Side-chain replacements in a minibinder against MraZ

The target was the transcriptional regulator MraZ from Thermodesulfobacteriota.

Target sequence: MPGLKFRGKYDHSIDEKGRLSFPSRYREVLRQYDAGILIVIPWDDHLRLYPLAEWESLENKLKAEDSDQLENLDKILRYFESESYECTLDKQGRVLIPPALRADLGLKKDIVLIGMIERVEIWDKDTWEMESKIGRAHFQEHKATIKKRGII

Starting binder sequence: MSARERERARLRRLIRRNEEDLRDLYNLIRFLASYLIENIRYLRRNSGSPQADKDRKNVRYIRKKLLRAIREYIIVLKRERRIRRRL

All structures and binding outcomes here are computer predictions, and none was measured in an experiment.

Candidate 1. As a result of Y35Q+R79H, predicted affinity decreased. In the binder's first helix, Tyr35 had rested against target Ile134 and Ala137, whereas glutamine only grazed Ala137. In the second helix, Arg79 had lain against target Gln69, which histidine hardly reached. Losing an aromatic ring from a nonpolar surface was a plausible cost, but the two replacements were not separated. The starting sequence remained the working design.

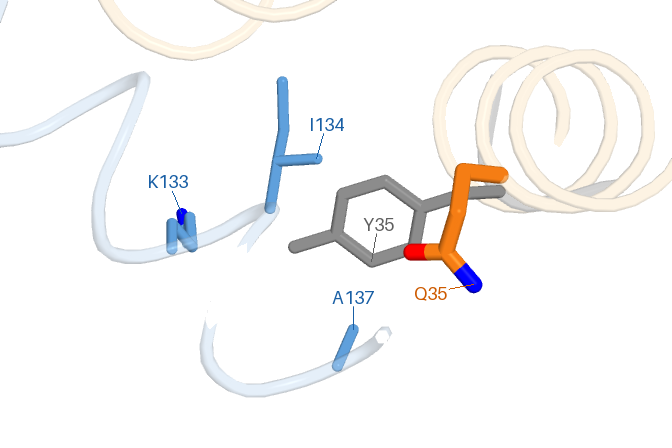
Y35Q near target Lys133, Ile134 and Ala137, with the old side chain in gray, the new one in orange and target residues in blue. Dashes in these pictures mark polar contacts in a single prediction; the text follows the consensus of the predictions, so the two can differ.

Candidate 2. For the I75V variant, the predicted strength of binding stayed about the same. Neither isoleucine nor the smaller valine made lasting contact with the target from this second-helix position. A salt bridge between binder Arg82 and target Glu71 disappeared at no evident cost. The replacement was not kept.

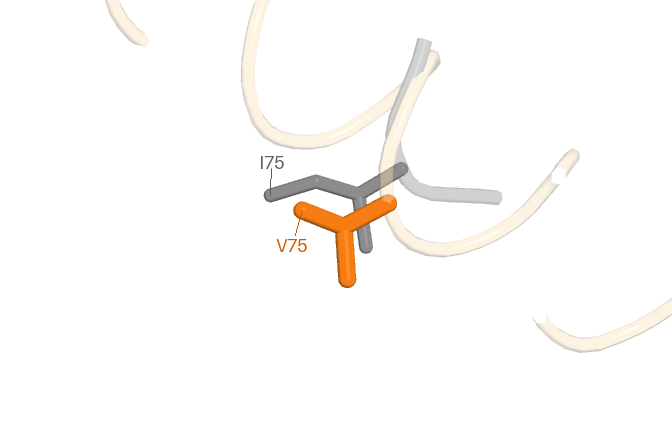
I75V, with no target residue close enough to be drawn.

Candidate 3. When the binder carried Y61K, its predicted affinity for the target fell steeply. From the second helix, Tyr61 had nestled among target Asp45, Thr127, Met130, Glu131 and Ile134, and had hydrogen-bonded to Glu131. With lysine, the binder could not be placed reliably. A positive charge might seem suited to the nearby acids, but a thin, flexible chain probably could not substitute for the broad ring. Tyr61 stayed.

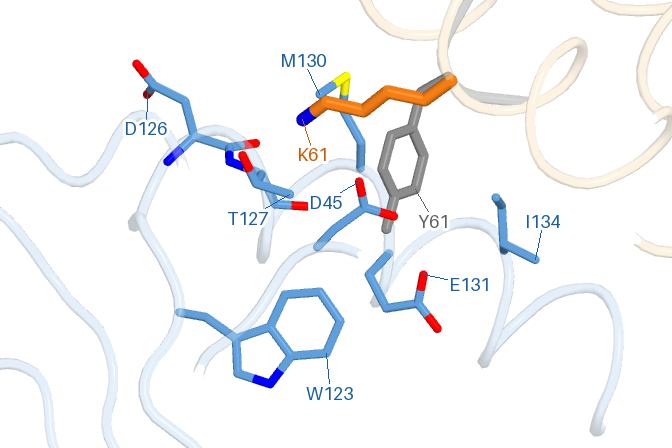
Y61K laid onto the earlier design's pose, with target Asp45, Trp123, Asp126, Thr127, Met130, Glu131 and Ile134.

Candidate 4. Next to the working design, the L32D+K64P variant was predicted to bind far worse. Binder Leu32, in the first helix, had brushed target Ile134, and Lys64, in the second, had formed a salt bridge with target Asp45. The variant gave no dependable arrangement of the complex. Aspartate put a charge near a nonpolar side chain, while proline removed the bridging amine and tends to disrupt helices. Either could have been responsible, and both were dropped.

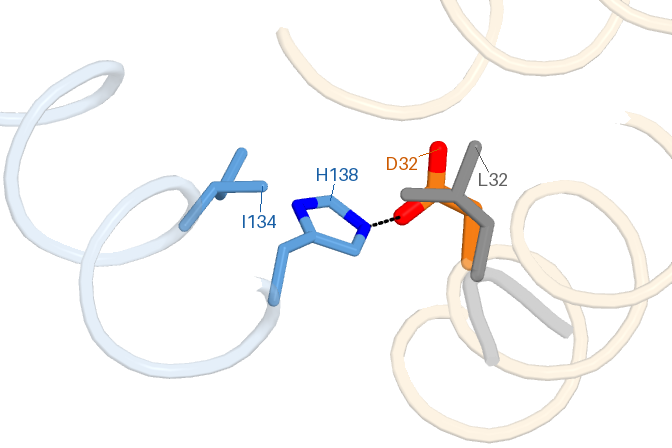
L32D near target Ile134 and His138.

Candidate 5. As a result of Y35E, computed affinity decreased sharply. The contacts of binder Tyr35 with target Ile134 and Ala137 gave way to a complex too uncertain to interpret. Glutamate is costly to strip of water and offers little to such nonpolar partners. Like the earlier glutamine variant, this suggested that the site preferred a hydrophobic ring to a polar side chain. Tyr35 was retained.

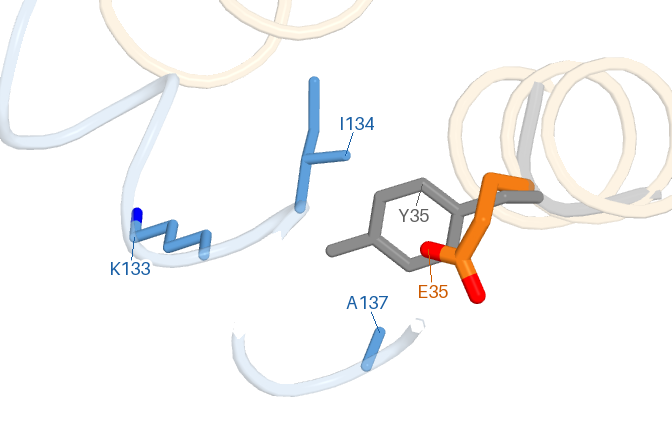
Y35E laid onto the earlier design's pose, beside target Lys133, Ile134 and Ala137.

Candidate 6. For the N58F variant, the predicted strength of binding grew. Binder Asn58, about one helical turn from Tyr61, had only skimmed target Met130. Phenylalanine settled against Met130, Lys133 and Ile134 on the target helix. Methionine, isoleucine and the hydrocarbon stem of lysine all make good neighbours for an aromatic ring, so the gain probably came from covering a surface that asparagine had left underused. This variant became the working design.

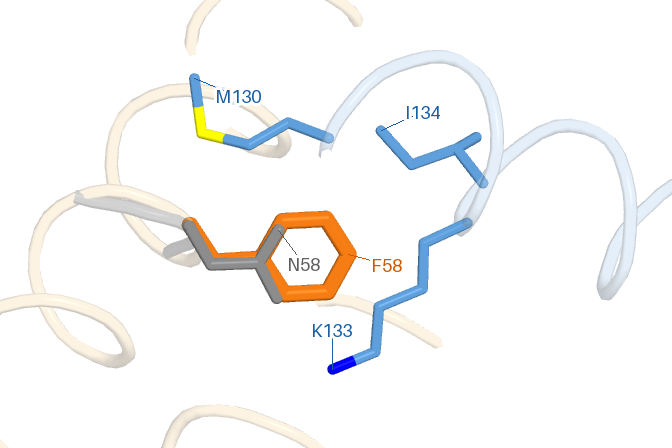
N58F beside target Met130, Lys133 and Ile134.

Candidate 7. When the binder carried R79S, its predicted affinity held roughly steady. In the working design, binder Arg79 made only glancing contact with target Gln69, and the short serine made none that lasted. The arginine therefore seemed to contribute little, which hinted that Y35Q had been the costlier change in the first candidate. Serine was not adopted.

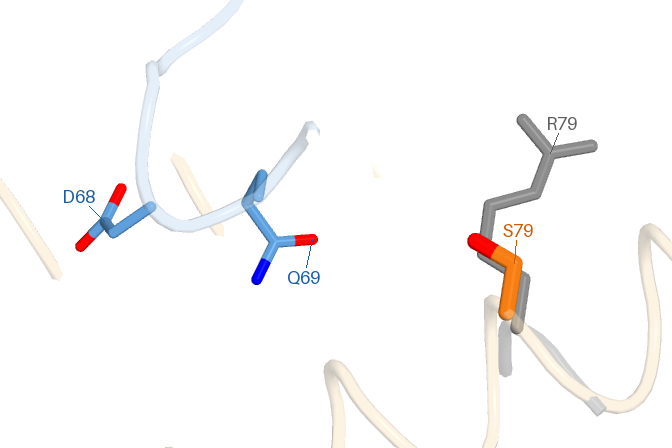
R79S near target Asp68 and Gln69.

Candidate 8. Next to the working design, the F58H variant was predicted to bind worse. Histidine met the same target residues as binder Phe58 had, namely Met130, Lys133 and Ile134, so the partners alone did not explain the decline. Its smaller, more polar ring presumably gained less from burial there. Reaching a surface and suiting it chemically are separate requirements. Phe58 stayed.

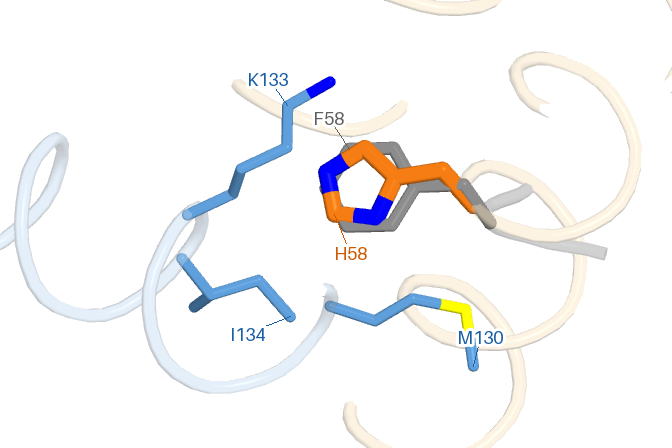
F58H beside target Met130, Lys133 and Ile134.

Candidate 9. As a result of R17T+Y61A, predicted affinity decreased greatly. Position 17, in the binder's first helix, had no persistent target contact as either arginine or threonine. Ala61 kept contact with target Met130 but lost the tyrosine's other partners and its hydrogen bond to Glu131. A new salt bridge from binder Arg86 to target Asp66 did not compensate. The missing ring was the likelier cause, although Y61A was not tested alone. Neither replacement was kept.

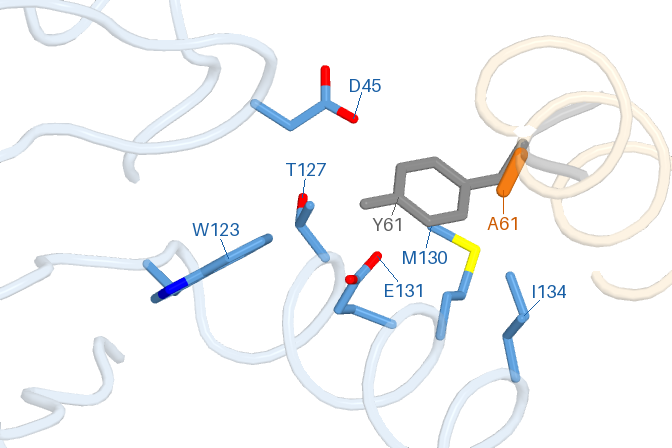
Y61A among target Asp45, Trp123, Thr127, Met130, Glu131 and Ile134.

Candidate 10. For the Y61R+K64E variant, the computed strength of binding shrank drastically. Binder Arg61 formed salt bridges with target Asp45 and Glu131 and still lay against Met130 and Ile134. However, Glu64 lost the lysine's bridge to Asp45, and binder Arg68 lost its own bridge to Asp45 along with its packing against target Asp44. Both removing the ring and bringing a negative charge toward an acidic loop could have hurt. The new salt bridges did not rescue the pair, which was discarded.

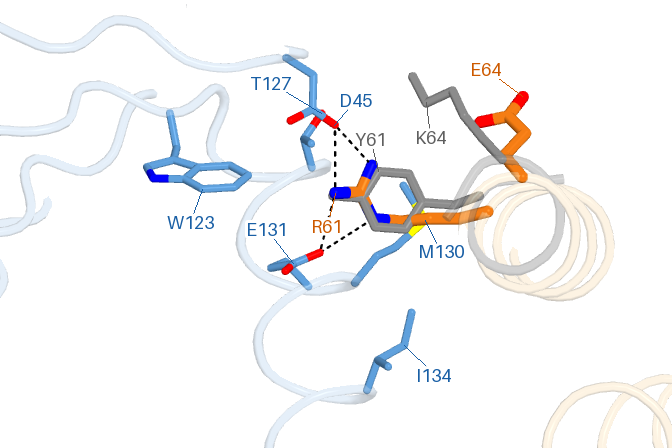
Y61R+K64E with target Asp45, Trp123, Thr127, Met130, Glu131 and Ile134.

Candidate 11. When the binder carried R79Y, its predicted affinity was essentially unchanged. Tyrosine leaned against target Gln69 more fully than binder Arg79 had. Unlike the ring added at position 58, this one met a polar loop residue, where extra contact apparently earned little. The working design kept its arginine.

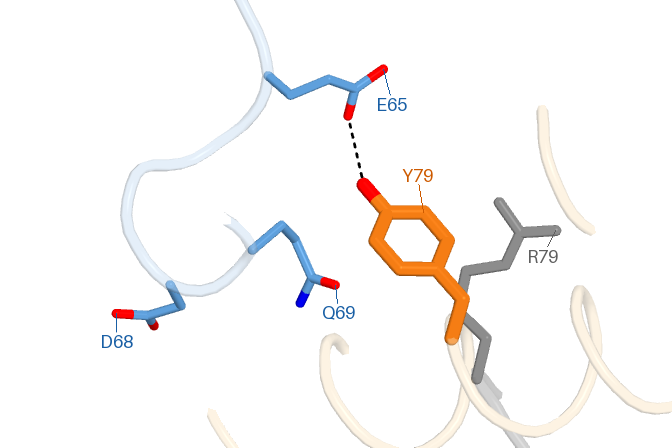
R79Y near target Glu65, Asp68 and Gln69.

Candidate 12. Next to the working design, the R82K+R86M variant was predicted to bind about equally well. Near the end of the binder's second helix, Lys82 grazed target Asp68 just as arginine had. Met86 rested against Asp68 in place of the salt bridge from Arg86. That bridge seemed dispensable in this pairing, perhaps because water competes effectively for exposed charges. The pair was not carried forward.

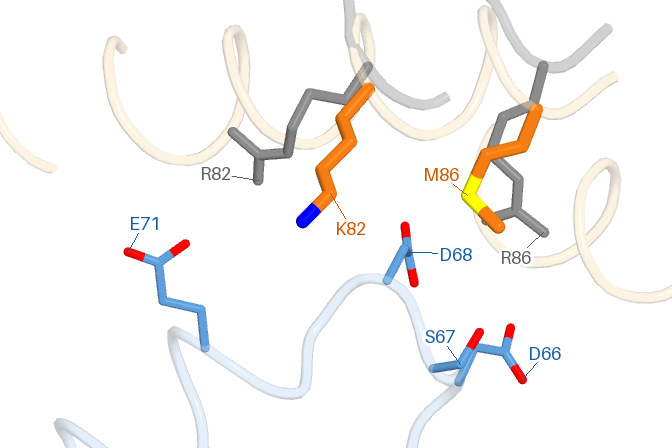
R82K+R86M near target Asp66, Ser67, Asp68 and Glu71.

Candidate 13. As a result of R10K, predicted affinity held at about the same level. Binder Arg10, early in the first helix, had only just reached target Asp68, whereas lysine formed a salt bridge with it. The positive charge was preserved, and the added bridge brought no clear benefit, again suggesting that individual pairings with this loop mattered little. Arg10 remained.

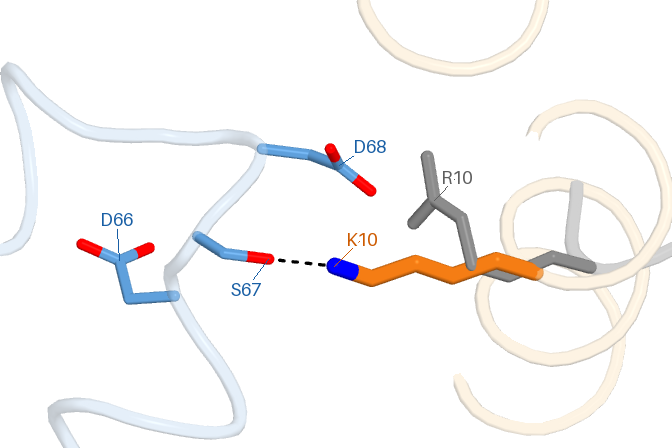
R10K near target Asp66, Ser67 and Asp68.

Candidate 14. For the F58D+I62F variant, the predicted strength of binding shrank severely. Binder Phe58 had covered target Met130, Lys133 and Ile134, while Ile62, a turn further along, had also pressed against Ile134. No trustworthy placement emerged for the variant. Aspartate at 58 went against the apparent preference for a nonpolar ring, and the bulkier Phe62 may have crowded its neighbours. Their effects could not be separated, and both were rejected.

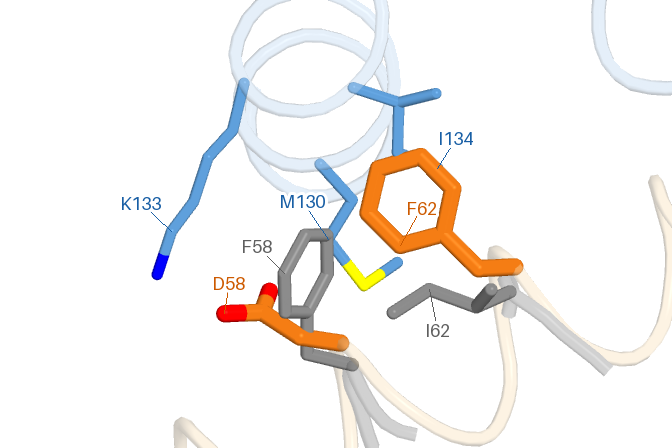
F58D+I62F laid onto the earlier design's pose, with target Met130, Lys133 and Ile134.

Candidate 15. When the binder carried L14F+L28A, its expected affinity stayed about level. Both positions lay in the first helix. Neither leucine nor phenylalanine at 14 held a lasting target contact in this comparison, and Ala28 gave up only a faint contact with target His138. Little changed at the interface, consistent with the outcome, and both leucines were retained.

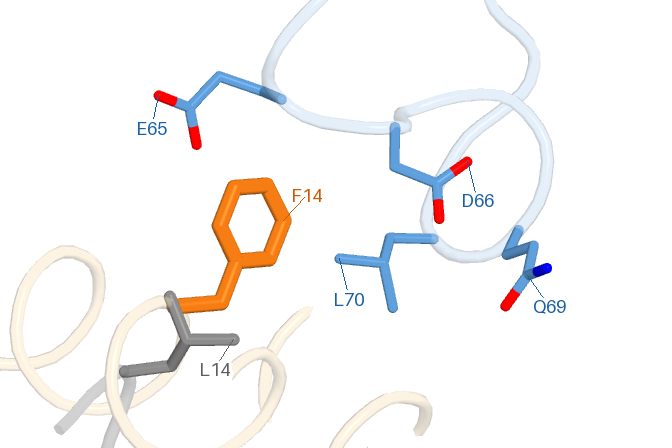
L14F near target Glu65, Asp66, Gln69 and Leu70.

Candidate 16. Next to the working design, the K57R variant was predicted to bind about as well. Binder Lys57, adjacent to Phe58, had lain against target Met130, and arginine touched it more lightly. Both side chains are long and positively charged, and the looser contact suggested that this position was secondary to its aromatic neighbour. Lys57 stayed.

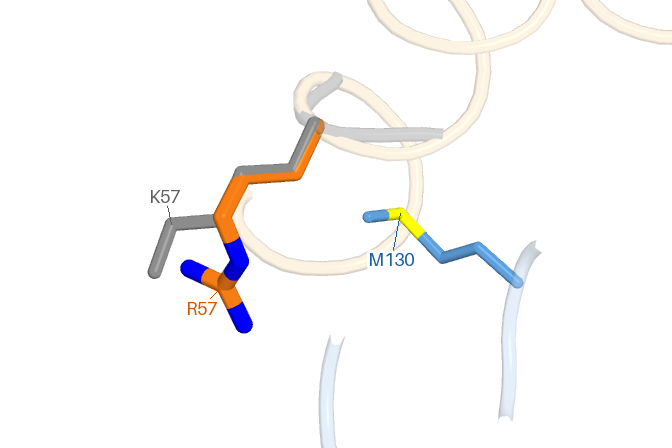
K57R beside target Met130.

Candidate 17. As a result of L32Y+I37R, predicted affinity increased. In the binder's first helix, Tyr32 brushed target Ile134 just as leucine had, and position 37 made no sustained target contact before or after. Elsewhere, binder Phe31 gained contact with Ile134 and binder Ile83 with target Asp68, while binder Lys65 lost its contact with Ile134. A small shift in how the helices sat may have helped, but the contacts did not clearly explain the gain, and neither replacement could be credited alone. Both were kept.

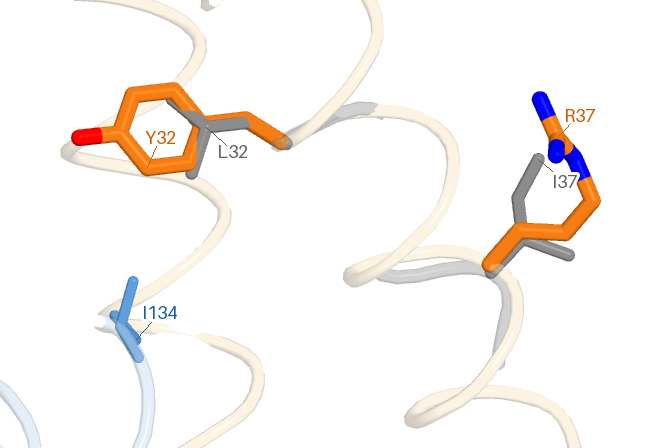
L32Y+I37R, shown with target Ile134.

This last working design was the best overall. It carried L32Y+I37R+N58F, had a confidently modelled interface and was predicted to bind far better than the starting binder.

Final binder sequence: MSARERERARLRRLIRRNEEDLRDLYNLIRFYASYLRENIRYLRRNSGSPQADKDRKFVRYIRKKLLRAIREYIIVLKRERRIRRRL

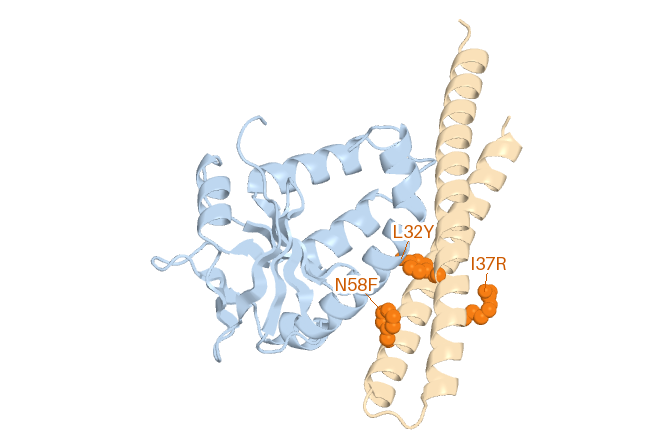
The whole final complex, with the target in pale blue, the binder in pale orange and side chains that differ from the start as orange spheres.

The predictions favored, above all, aromatic and nonpolar coverage of the target helix around Met130, Ile134 and Ala137. Binder position 61 did best as tyrosine, which combined broad packing with a hydrogen bond to target Glu131. Position 58 favored phenylalanine over asparagine or histidine, and position 35 favored tyrosine. Binder Phe31 and Ile62 completed this surface, although neither was varied alone, and Tyr32 and Arg37 were supported only as a pair.

Around that core, the final model paired binder Lys64 and Arg68 with the target's Asp44 and Asp45 loop, and binder Lys65 with target Glu131. Keeping those positive charges looked prudent, though their individual worth was not established. Binder positions 10, 79, 82 and 86, facing the target's loop from Glu65 to Glu71, tolerated change but yielded no gain. The predictions argued against trading the rings at 35, 58 and 61 for small, polar or charged side chains, and, less directly, against proline or an acid at 64.